The target is a response regulator from the archaeon Methanoregula sp., possibly just one domain of the full protein.

Target sequence: MIAPLKVFFLEDDQQMAELLDLRLKQMGYHVCGKANNVEAAVSSIQECKPDIALIDIELQGQNDGLAIGDYLLNNTDIPFVYMTGHDEAKILEMARRTVPDGYLLKPFDDRQLRVAVEMAMRRG

The binder is a nanobody (VHH), numbered sequentially along its chain rather than by an antibody convention.

Starting design: QVQLVESGGGLAKPGGSLRLSCVATGTIFRIIYMGWYRQAPGKDRELVAEIASDGEIFYADSVKGRFTISRDDAKNAVYLQMSDLKSEDTAVYYCNIIGNPDPDSPGVFFAYWGQGTRVTVSS

The two are predicted to dock like this:
């Protein structure tokens, strides 16, 4: 029996975070941690050591989520996917510098969420 | 199952040339980015050249005028022509393609990376 994937996510909108938590659990993932700000995210990641991180780029109208991508790239081997409501042009160009495994454009349905997680875990 | 295959690396002398190739096996349904990165031992991975989603090309200052990035859409390939090579160009070179893995999930993009091809420039 294989243990479920441990997922951490960073999302500052409380309603979206509660919904994302429920959706991930219903898909069979273990949500090992969640945070709504950069400082809490680093602490939670260090504690739960997730298999994958889902990182909202936009925190309180700023692109503070990029700091977590930079942290993950430089300090861990944890794959991560950015979540963003911005179009793919500008924000994705800025975000790629943190070398994420993928991107998930908001709004997204359960199929899109599952594909993003599964593809990120399949680093070829 | 998409894999990126880099080739064209090797040993070169200062002032020499190499041409790197990166070809995707399988299908990437919507490519929004192609780029070349490099990593020297003990250093961070750095961007060398890229073709952005709008087609704009960028080169790192250290390679501008010496390297040329290009693409072949029919082959899902990206190339890096390296001329006037210098010892500081010694690194493992990685190609990166960002694209949609599944046409039924249009808002999902995946970053594909090659395993790298080594370039060594020494006298």
């Amino acid at each position: 029996m294989i243990a479920p994937l441990k997922v951490f996510f960073l999302e500052d909108d409380q309603q979206m975070a509660e919904l994302l938590d429920l959706r991930l659990k219903q898909m069979g993932y273990h949500v090992c941690g969640k945070a709504n700000n950069v400082e809490a995210a680093v602490s939670s990641i260090q504690e739960c050591k997730p298999d994958i991180a889902l990182i909202d780029i936009e925190l309180q109208g700023q692109n503070d989520g990029l700091a977590i991508g930079d942290y993950l790239l430089n300090n861990t081997d944890i794959p991560f996917v950015y979540m963003t409501g911005h179009d793919e042009a500008k924000i994705l160009e800025m975000a790629r510098r943190t070398v994420p495994d993928g991107y998930l454009l908001k709004p997204f349905d359960d199929r899109q969420l599952r594909v993003a997680v599964e593809m990120a875990m399949r680093r070829g | 199952q998409v894999q990126l295959v880099e080739s064209g690396g090797g040993l070169a002398k200062p002032g020499g040339s190499l041409r790197l190739s990166c070809v995707a096996t399988g299908t990437i349904f919507r490519i929004i980015y192609m780029g070349w990165y490099r990593q020297a031992p003990g250093k961070d991975r750095e961007l060398v050249a890229e073709i952005a989603s709008d087609g704009e090309i960028f080169y790192a200052d250290s390679v501008k005028g010496r390297f040329t990035i290009s693409r072949d859409d029919a082959k899902n390939a990206v190339y890096l022509q390296m001329s006037d090579l210098k010892s500081e160009d010694t690194a493992v070179y990685y190609c990166n393609i960002i694209g949609n893995p599944d046409p039924d999930s249009p808002g999902v993009f995946f970053a594909y990376w090659g395993q790298g091809t080594r370039v060594t420039v020494s006298s």

The site on the target spans a helix carrying Glu88, Ile91, Leu92 and Arg96, a loop from Val99 to Asp101, a strand from Gly102 to Leu105, and another helix carrying Arg111, Gln112, Val115, Ala116 and Met119. All structures here, and all verdicts on whether binding rises, falls or holds, are computed rather than measured. Each candidate is made from, and compared with, the working design, meaning the best one so far.

## Candidate 1

Problem: Determine whether predicted binding rises after Tyr33Leu in the binder's CDR1 and Phe58Tyr in CDR2.

Solution: Yes, it rises. Tyr33 lay against target Arg96, whereas Leu33 meets target Leu92, a natural nonpolar partner. Tyr58 takes over at Arg96, where Phe58 had no steady contact. Binder Tyr37 and Ile98 gain packing on target Val99 and Ile91, although polar links to target Arg111 lapse. Better nonpolar packing may explain the gain, but neither replacement is tested alone. Both enter the working design.

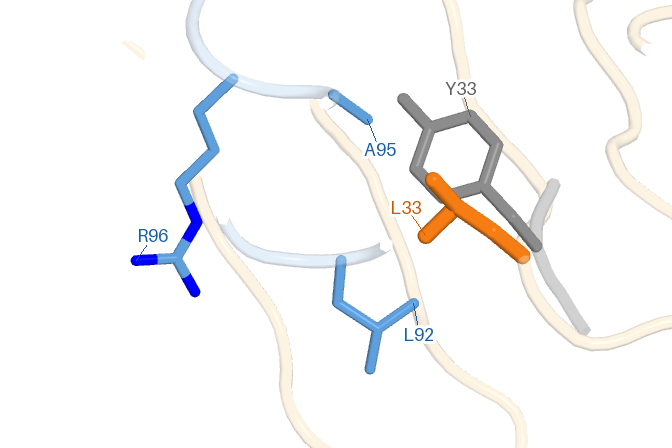
Tyr33Leu beside target Leu92, Ala95 and Arg96, with the old side chain gray, the new one orange and target residues blue. Here and below, any dashes link polar atoms that lie close in one sampled model; the text follows the consensus of the predictions, so the two can differ.

## Candidate 2

Problem: Do Gly107Leu, Val108Met and Ala111Tyr, all in CDR3, make the binder bind better?

Solution: No, it is predicted to bind far worse. Leu107 adds packing on target Leu105, Met108 extends to target Leu104 and Val115, and Tyr111 spreads over target Val99 to Asp101 and Tyr103. Meanwhile, binder Ile32 and Ile98 leave target Ile91. The added bulk may shift the binder's seating, but the contacts identify no single culprit. The working design stands.

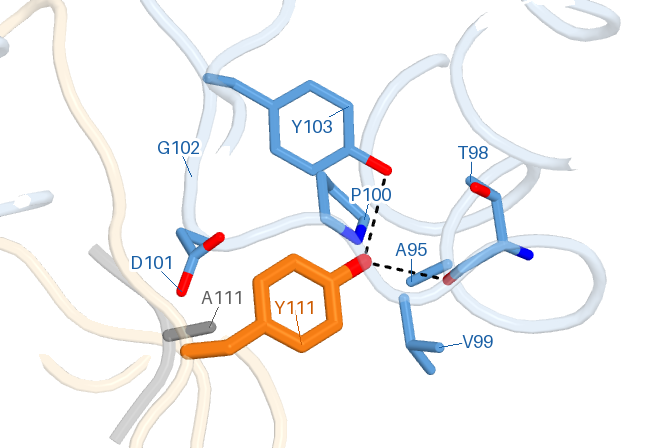
Ala111Tyr beside target Val99, Pro100, Asp101 and Tyr103.

## Candidate 3

Problem: If we swap in Ile32Asn in CDR1, does the binder hold onto the target any differently?

Solution: Yes, it loses much of its predicted hold. Ile32 rested on target Ile91. Asn32 instead hydrogen-bonds to target Glu88 and touches Leu92, while binder Ile98 loses target Ile91 and Tyr103. An exposed hydrogen bond probably repays little for disturbing this nonpolar cluster. Ile32 stays.

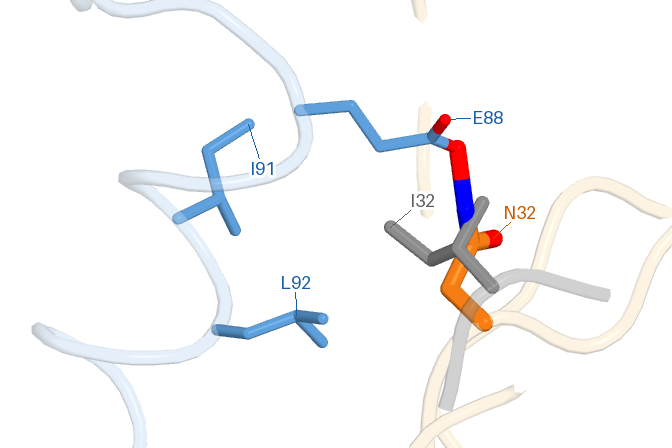
Ile32Asn beside target Glu88, Ile91 and Leu92.

## Candidate 4

Problem: Do Arg30Lys and Ile32Asn in CDR1, with Asp54Val in CDR2, render the binder less effective?

Solution: Yes, far less effective by prediction. Arg30 formed a salt bridge with target Glu88, Ile32 touched target Ile91, and Asp54 had no steady partner. The candidate cannot be placed reliably, so its contacts are unknown. Ile32Asn is damaging alone, which leaves the other two replacements unjudged. None is kept.

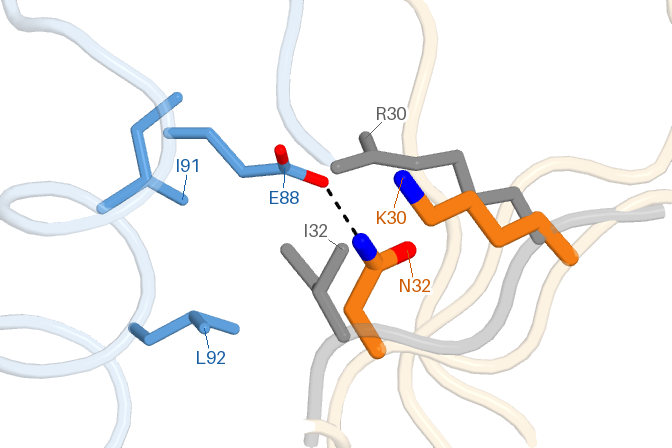
Ile32Asn and Arg30Lys with target Glu88, Ile91 and Leu92.

## Candidate 5

Problem: Tell me whether Ala52Ser in CDR2, with Asn96Lys and Ile98Val in CDR3, affects binding.

Solution: It seems to: predicted binding weakens. Ser52 meets target Leu92 as alanine did. Asn96 only grazed target Val99, and Lys96 hydrogen-bonds to the backbone of target Ala95. The shorter Val98 gives up target Ile91 and Tyr103 and merely brushes Ala95, while binder Tyr37 leaves target Val99. Lost packing is a plausible cause, though the three effects cannot be separated. The working design is unchanged.

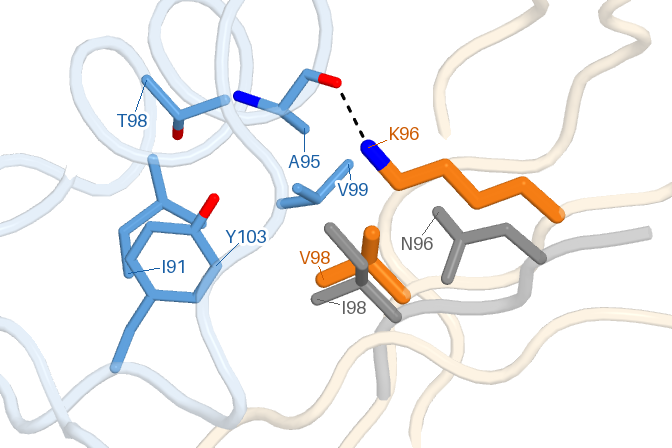
Ile98Val and Asn96Lys beside target Ile91, Ala95, Val99 and Tyr103.

## Candidate 6

Problem: Determine whether predicted binding rises after Gly107Tyr, Phe109Val and Tyr112Ala in CDR3.

Solution: No, it falls steeply, and no dependable arrangement of the complex emerges. Gly107 and Phe109 made backbone hydrogen bonds to target Leu105 and Tyr103, pairing CDR3 with the target strand. The Phe109 ring also covered target Glu88, Ile91, Tyr103 and Leu105, whereas Tyr112 hardly reached the target. Enlarging the glycine or removing the ring could each upset that pairing. The candidate is dropped.

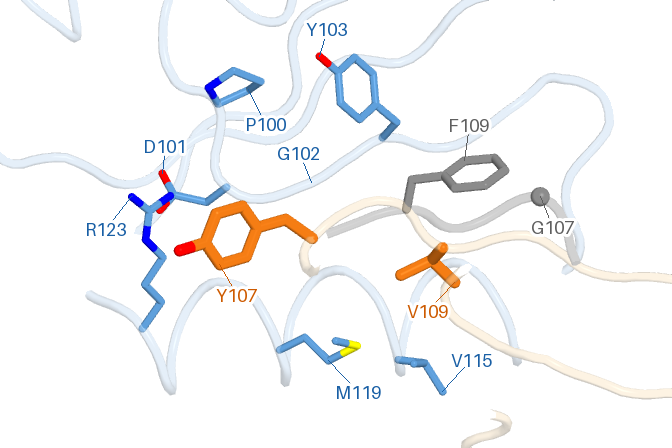
Phe109Val and Gly107Tyr with target Asp101, Tyr103, Val115 and Met119.

## Candidate 7

Problem: Does Ala111Asn in CDR3 make the binder bind better?

Solution: Yes, predicted binding goes up. Asn111 keeps alanine's backbone hydrogen bond with target Asp101, loses one to target Arg123, and adds a side-chain bond to the backbone of target Pro100. Binder Asp102 and Ser105 also regain their links to target Arg111. A modestly larger side chain may settle this end of CDR3 against the target loop. Asn111 joins the working design.

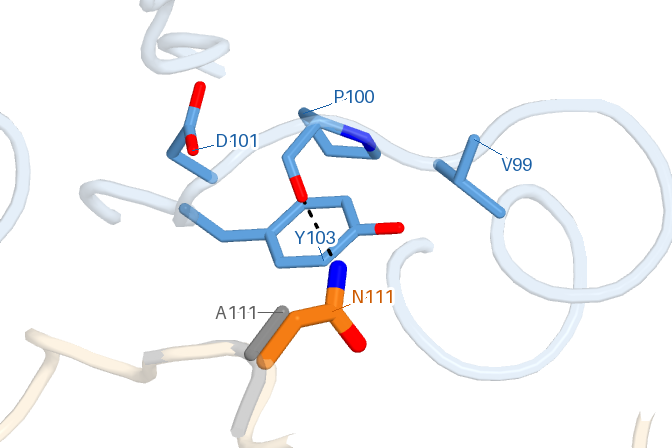
Ala111Asn beside target Val99, Pro100, Asp101 and Tyr103.

## Candidate 8

Problem: If we swap in Phe109Leu in CDR3, does the binder hold on any differently?

Solution: Yes, its modelled hold is far weaker. Leu109 retains the backbone bond with target Tyr103 and packs against that residue, but no longer reaches target Glu88 and Ile91. Being hydrophobic is apparently not enough: the ring's length and flat face seem needed to span the gap between strand and helix. Phe109 stays.

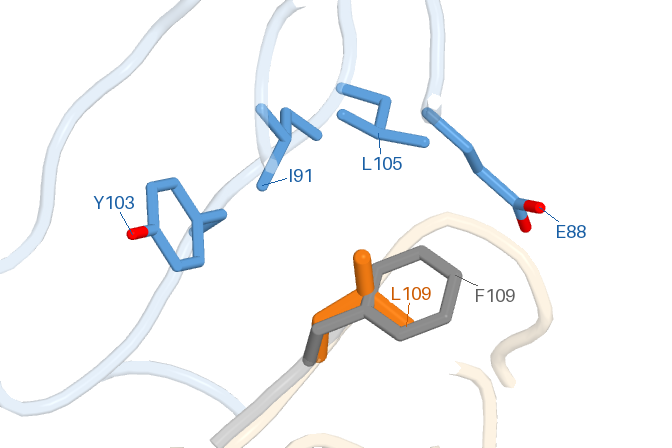
Phe109Leu beside target Glu88, Ile91, Tyr103 and Leu105.

## Candidate 9

Problem: Does Ser105Tyr in CDR3 render the binder less effective?

Solution: Yes, it is expected to be less effective. Both residues touch target Gln112 and Val115, but tyrosine lies against target Arg111 where serine hydrogen-bonded to it. The salt bridge from binder Asp102 to that arginine also disappears. The large ring may crowd the polar contacts around Arg111, so Ser105 is retained.

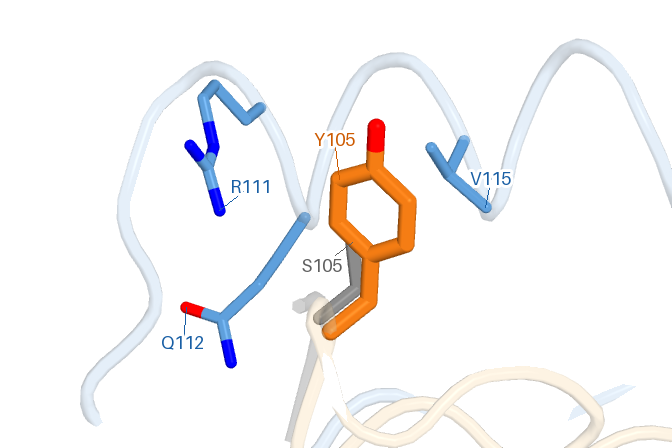
Ser105Tyr beside target Arg111, Gln112 and Val115.

## Candidate 10

Problem: Tell me whether Asn111Ile in CDR3 affects binding.

Solution: It doesn't appear to: predicted binding is about the same. Ile111 trades the hydrogen bond to target Pro100 for packing on Pro100 and Tyr103, and the backbone bond with target Asp101 persists. This suggests that a medium-sized side chain can serve here through either kind of contact. The working design keeps Asn111.

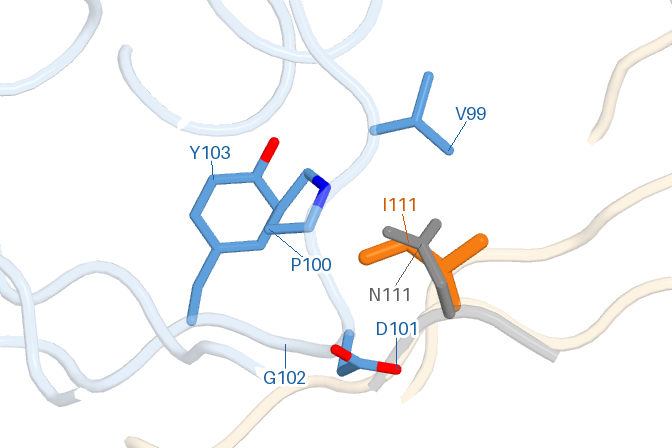
Asn111Ile beside target Pro100, Asp101 and Tyr103.

## Candidate 11

Problem: Determine whether predicted binding rises after Glu56Gln in CDR2, with Ile98Leu and Phe110Val in CDR3.

Solution: Yes, it rises. Neither residue at binder position 56 has a steady partner. Leu98 sits on target Tyr103, where Ile98 met Ile91. Val110 keeps target Met119 but gives up phenylalanine's contacts with Ala116 and Ala120, and binder Ile32 slips off target Ile91. These contacts offer no clear explanation, and no one replacement can take the credit. All three pass into the working design.

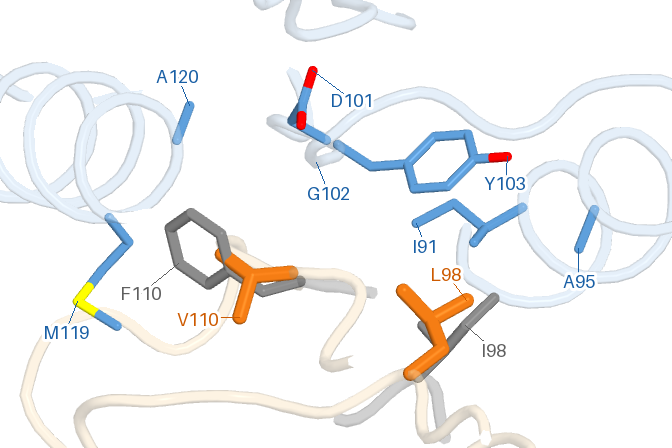
Phe110Val and Ile98Leu beside target Ile91, Tyr103, Met119 and Ala120.

## Candidate 12

Problem: Do Asp104Glu and Gly107Ile in CDR3 make the binder bind better?

Solution: No, modelled binding is much worse. Glu104 preserves aspartate's salt bridge with target Arg111. Ile107 keeps the backbone bond with target Leu105 and adds packing on target Leu104, Leu105, Phe108 and Gln112, while binder Ser105 leaves Gln112. Glycine allows backbone angles and close approaches that a branched residue resists, so strain is possible, but Glu104 may contribute too. Neither is carried forward.

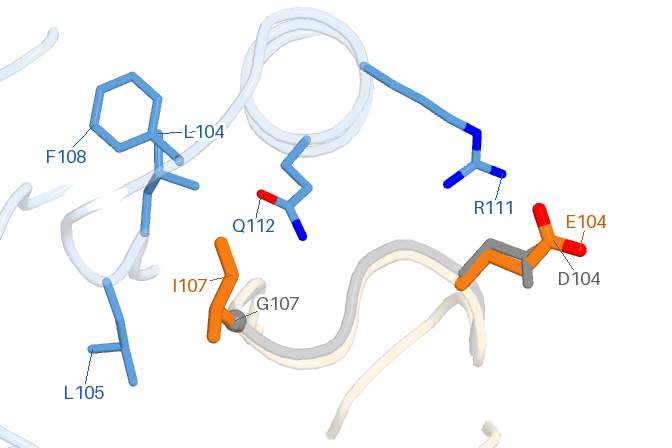
Gly107Ile and Asp104Glu beside target Leu105, Phe108, Arg111 and Gln112.

## Candidate 13

Problem: If we swap in Ile32Leu in CDR1, with Ser105Arg and Gly107Glu in CDR3, does the binder hold on any differently?

Solution: Yes, its predicted hold drops sharply, and its position becomes uncertain. Ile32 only skimmed target Glu88, Ile91 and Leu92, Ser105 rested on target Gln112 and Val115, and Gly107 paired with target Leu105. Arg105 might be repelled by target Arg111, or Glu107 might crowd the strand, but neither idea can be checked. The working design stands.

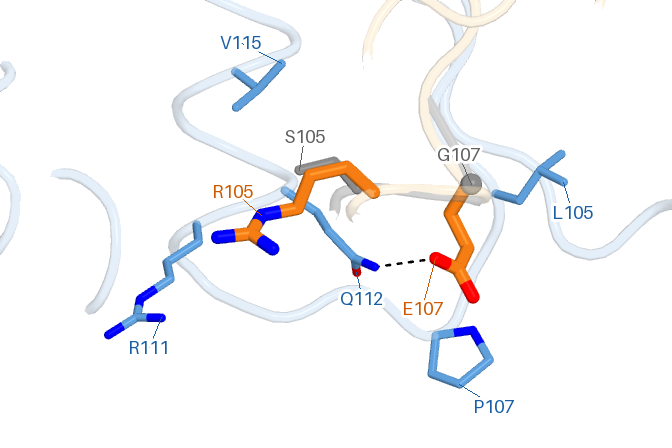
Gly107Glu and Ser105Arg with target Leu105, Arg111, Gln112 and Val115.

## Candidate 14

Problem: Does Phe109Asn in CDR3 render the binder less effective?

Solution: Yes, it is predicted to be far less effective. The backbone bond with target Tyr103 survives, but all the ring's packing on target Glu88, Ile91 and Leu105 goes. As with leucine, a shorter side chain seems unable to fill this space, and a polar amide probably suits it poorly. Phe109 remains.

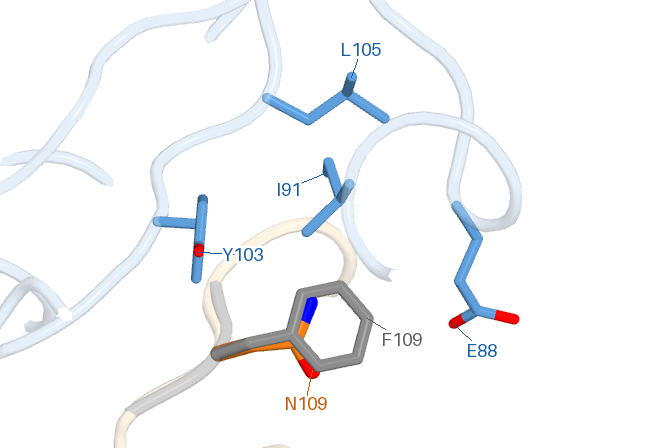
Phe109Asn beside target Glu88, Ile91, Tyr103 and Leu105.

## Candidate 15

Problem: Tell me whether Glu50Gln in CDR2, with Val108Leu and Phe109Arg in CDR3, affects binding.

Solution: It seems to: computed binding weakens greatly. Gln50, like glutamate, scarcely touches target Arg96. Leu108 keeps target Val115 and Ala116 but loses Gln112. Arg109 forms a salt bridge with target Glu88 and packs on Tyr103, yet abandons Ile91 and Leu105. Given the single replacements at position 109, losing the ring is the likeliest cause, though it is not isolated here. All three are set aside.

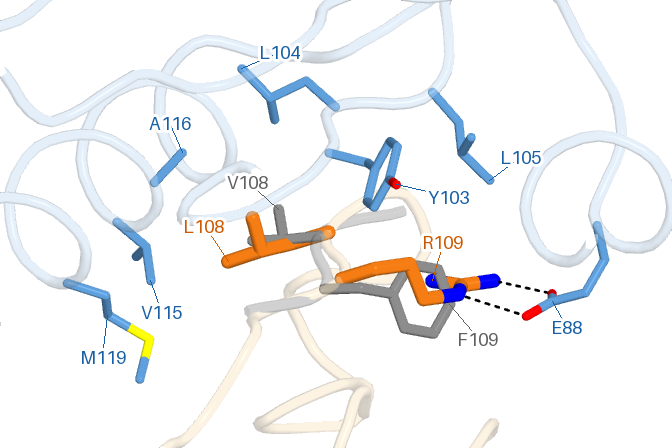
Phe109Arg and Val108Leu beside target Glu88, Tyr103, Val115 and Ala116.

## Candidate 16

Problem: Determine whether predicted binding rises after Gly107Val and Val110Asn in CDR3.

Solution: No, it falls a long way, leaving no trustworthy placement. Gly107 paired with target Leu105, and Val110 packed on target Met119. Branching at the first position or polarity at the second could be responsible. Neither replacement is kept.

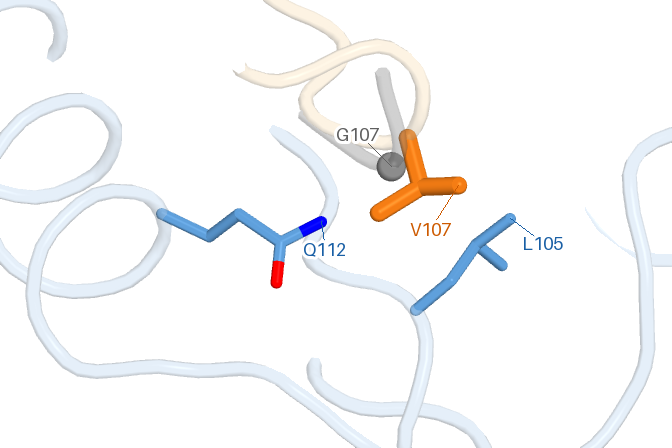
Gly107Val, laid onto the earlier design's pose, beside target Leu105 and Gln112.

## The final design

Candidate 11 is the best overall, with a confidently modelled interface and far better predicted binding than the start. It carries Tyr33Leu, Glu56Gln, Phe58Tyr, Ile98Leu, Phe110Val and Ala111Asn.

Final sequence: QVQLVESGGGLAKPGGSLRLSCVATGTIFRIILMGWYRQAPGKDRELVAEIASDGQIYYADSVKGRFTISRDDAKNAVYLQMSDLKSEDTAVYYCNILGNPDPDSPGVFVNYWGQGTRVTVSS

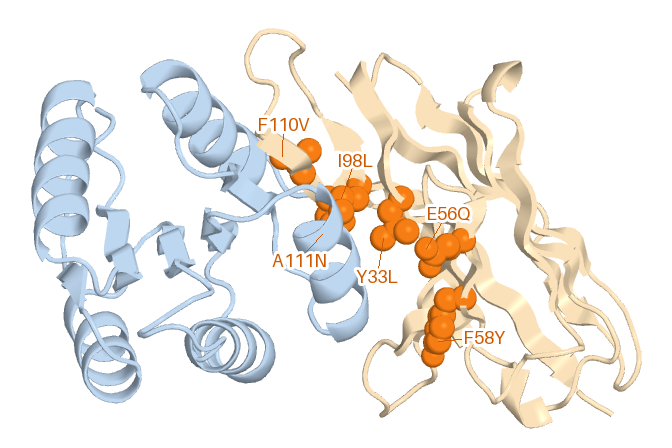
The whole final complex, with the target pale blue, the binder pale orange and side chains that differ from the start as orange spheres.

## What this target wants

The predictions favor a CDR3 that runs along the target strand, with binder positions 107, 109 and 111 making backbone bonds to target Leu105, Tyr103 and Asp101. Phenylalanine at 109 is the clearest side-chain preference, reaching target Glu88, Ile91 and Leu105. Glycine looks safest at 107: every candidate that replaces it fares far worse, though always alongside other changes. Position 111 accepts asparagine or isoleucine.

Around this core, the favored design uses nonpolar side chains: binder Leu33 and Ala52 on target Leu92, Leu98 on target Tyr103, Val108 on target Val115 and Ala116, Pro101 and Val110 on target Met119, and framework Tyr37 and Trp113 on target Val99. At the edges, binder Arg30 pairs with target Glu88, and binder Asp102 and Asp104 with target Arg111, with a small serine nearby at binder position 105.

The predictions disfavor asparagine at binder position 32, tyrosine at 105, and any tested substitute for the ring at 109. They also warn against adding bulk simply to touch more of the target, since extra contacts repeatedly accompany weaker predicted binding.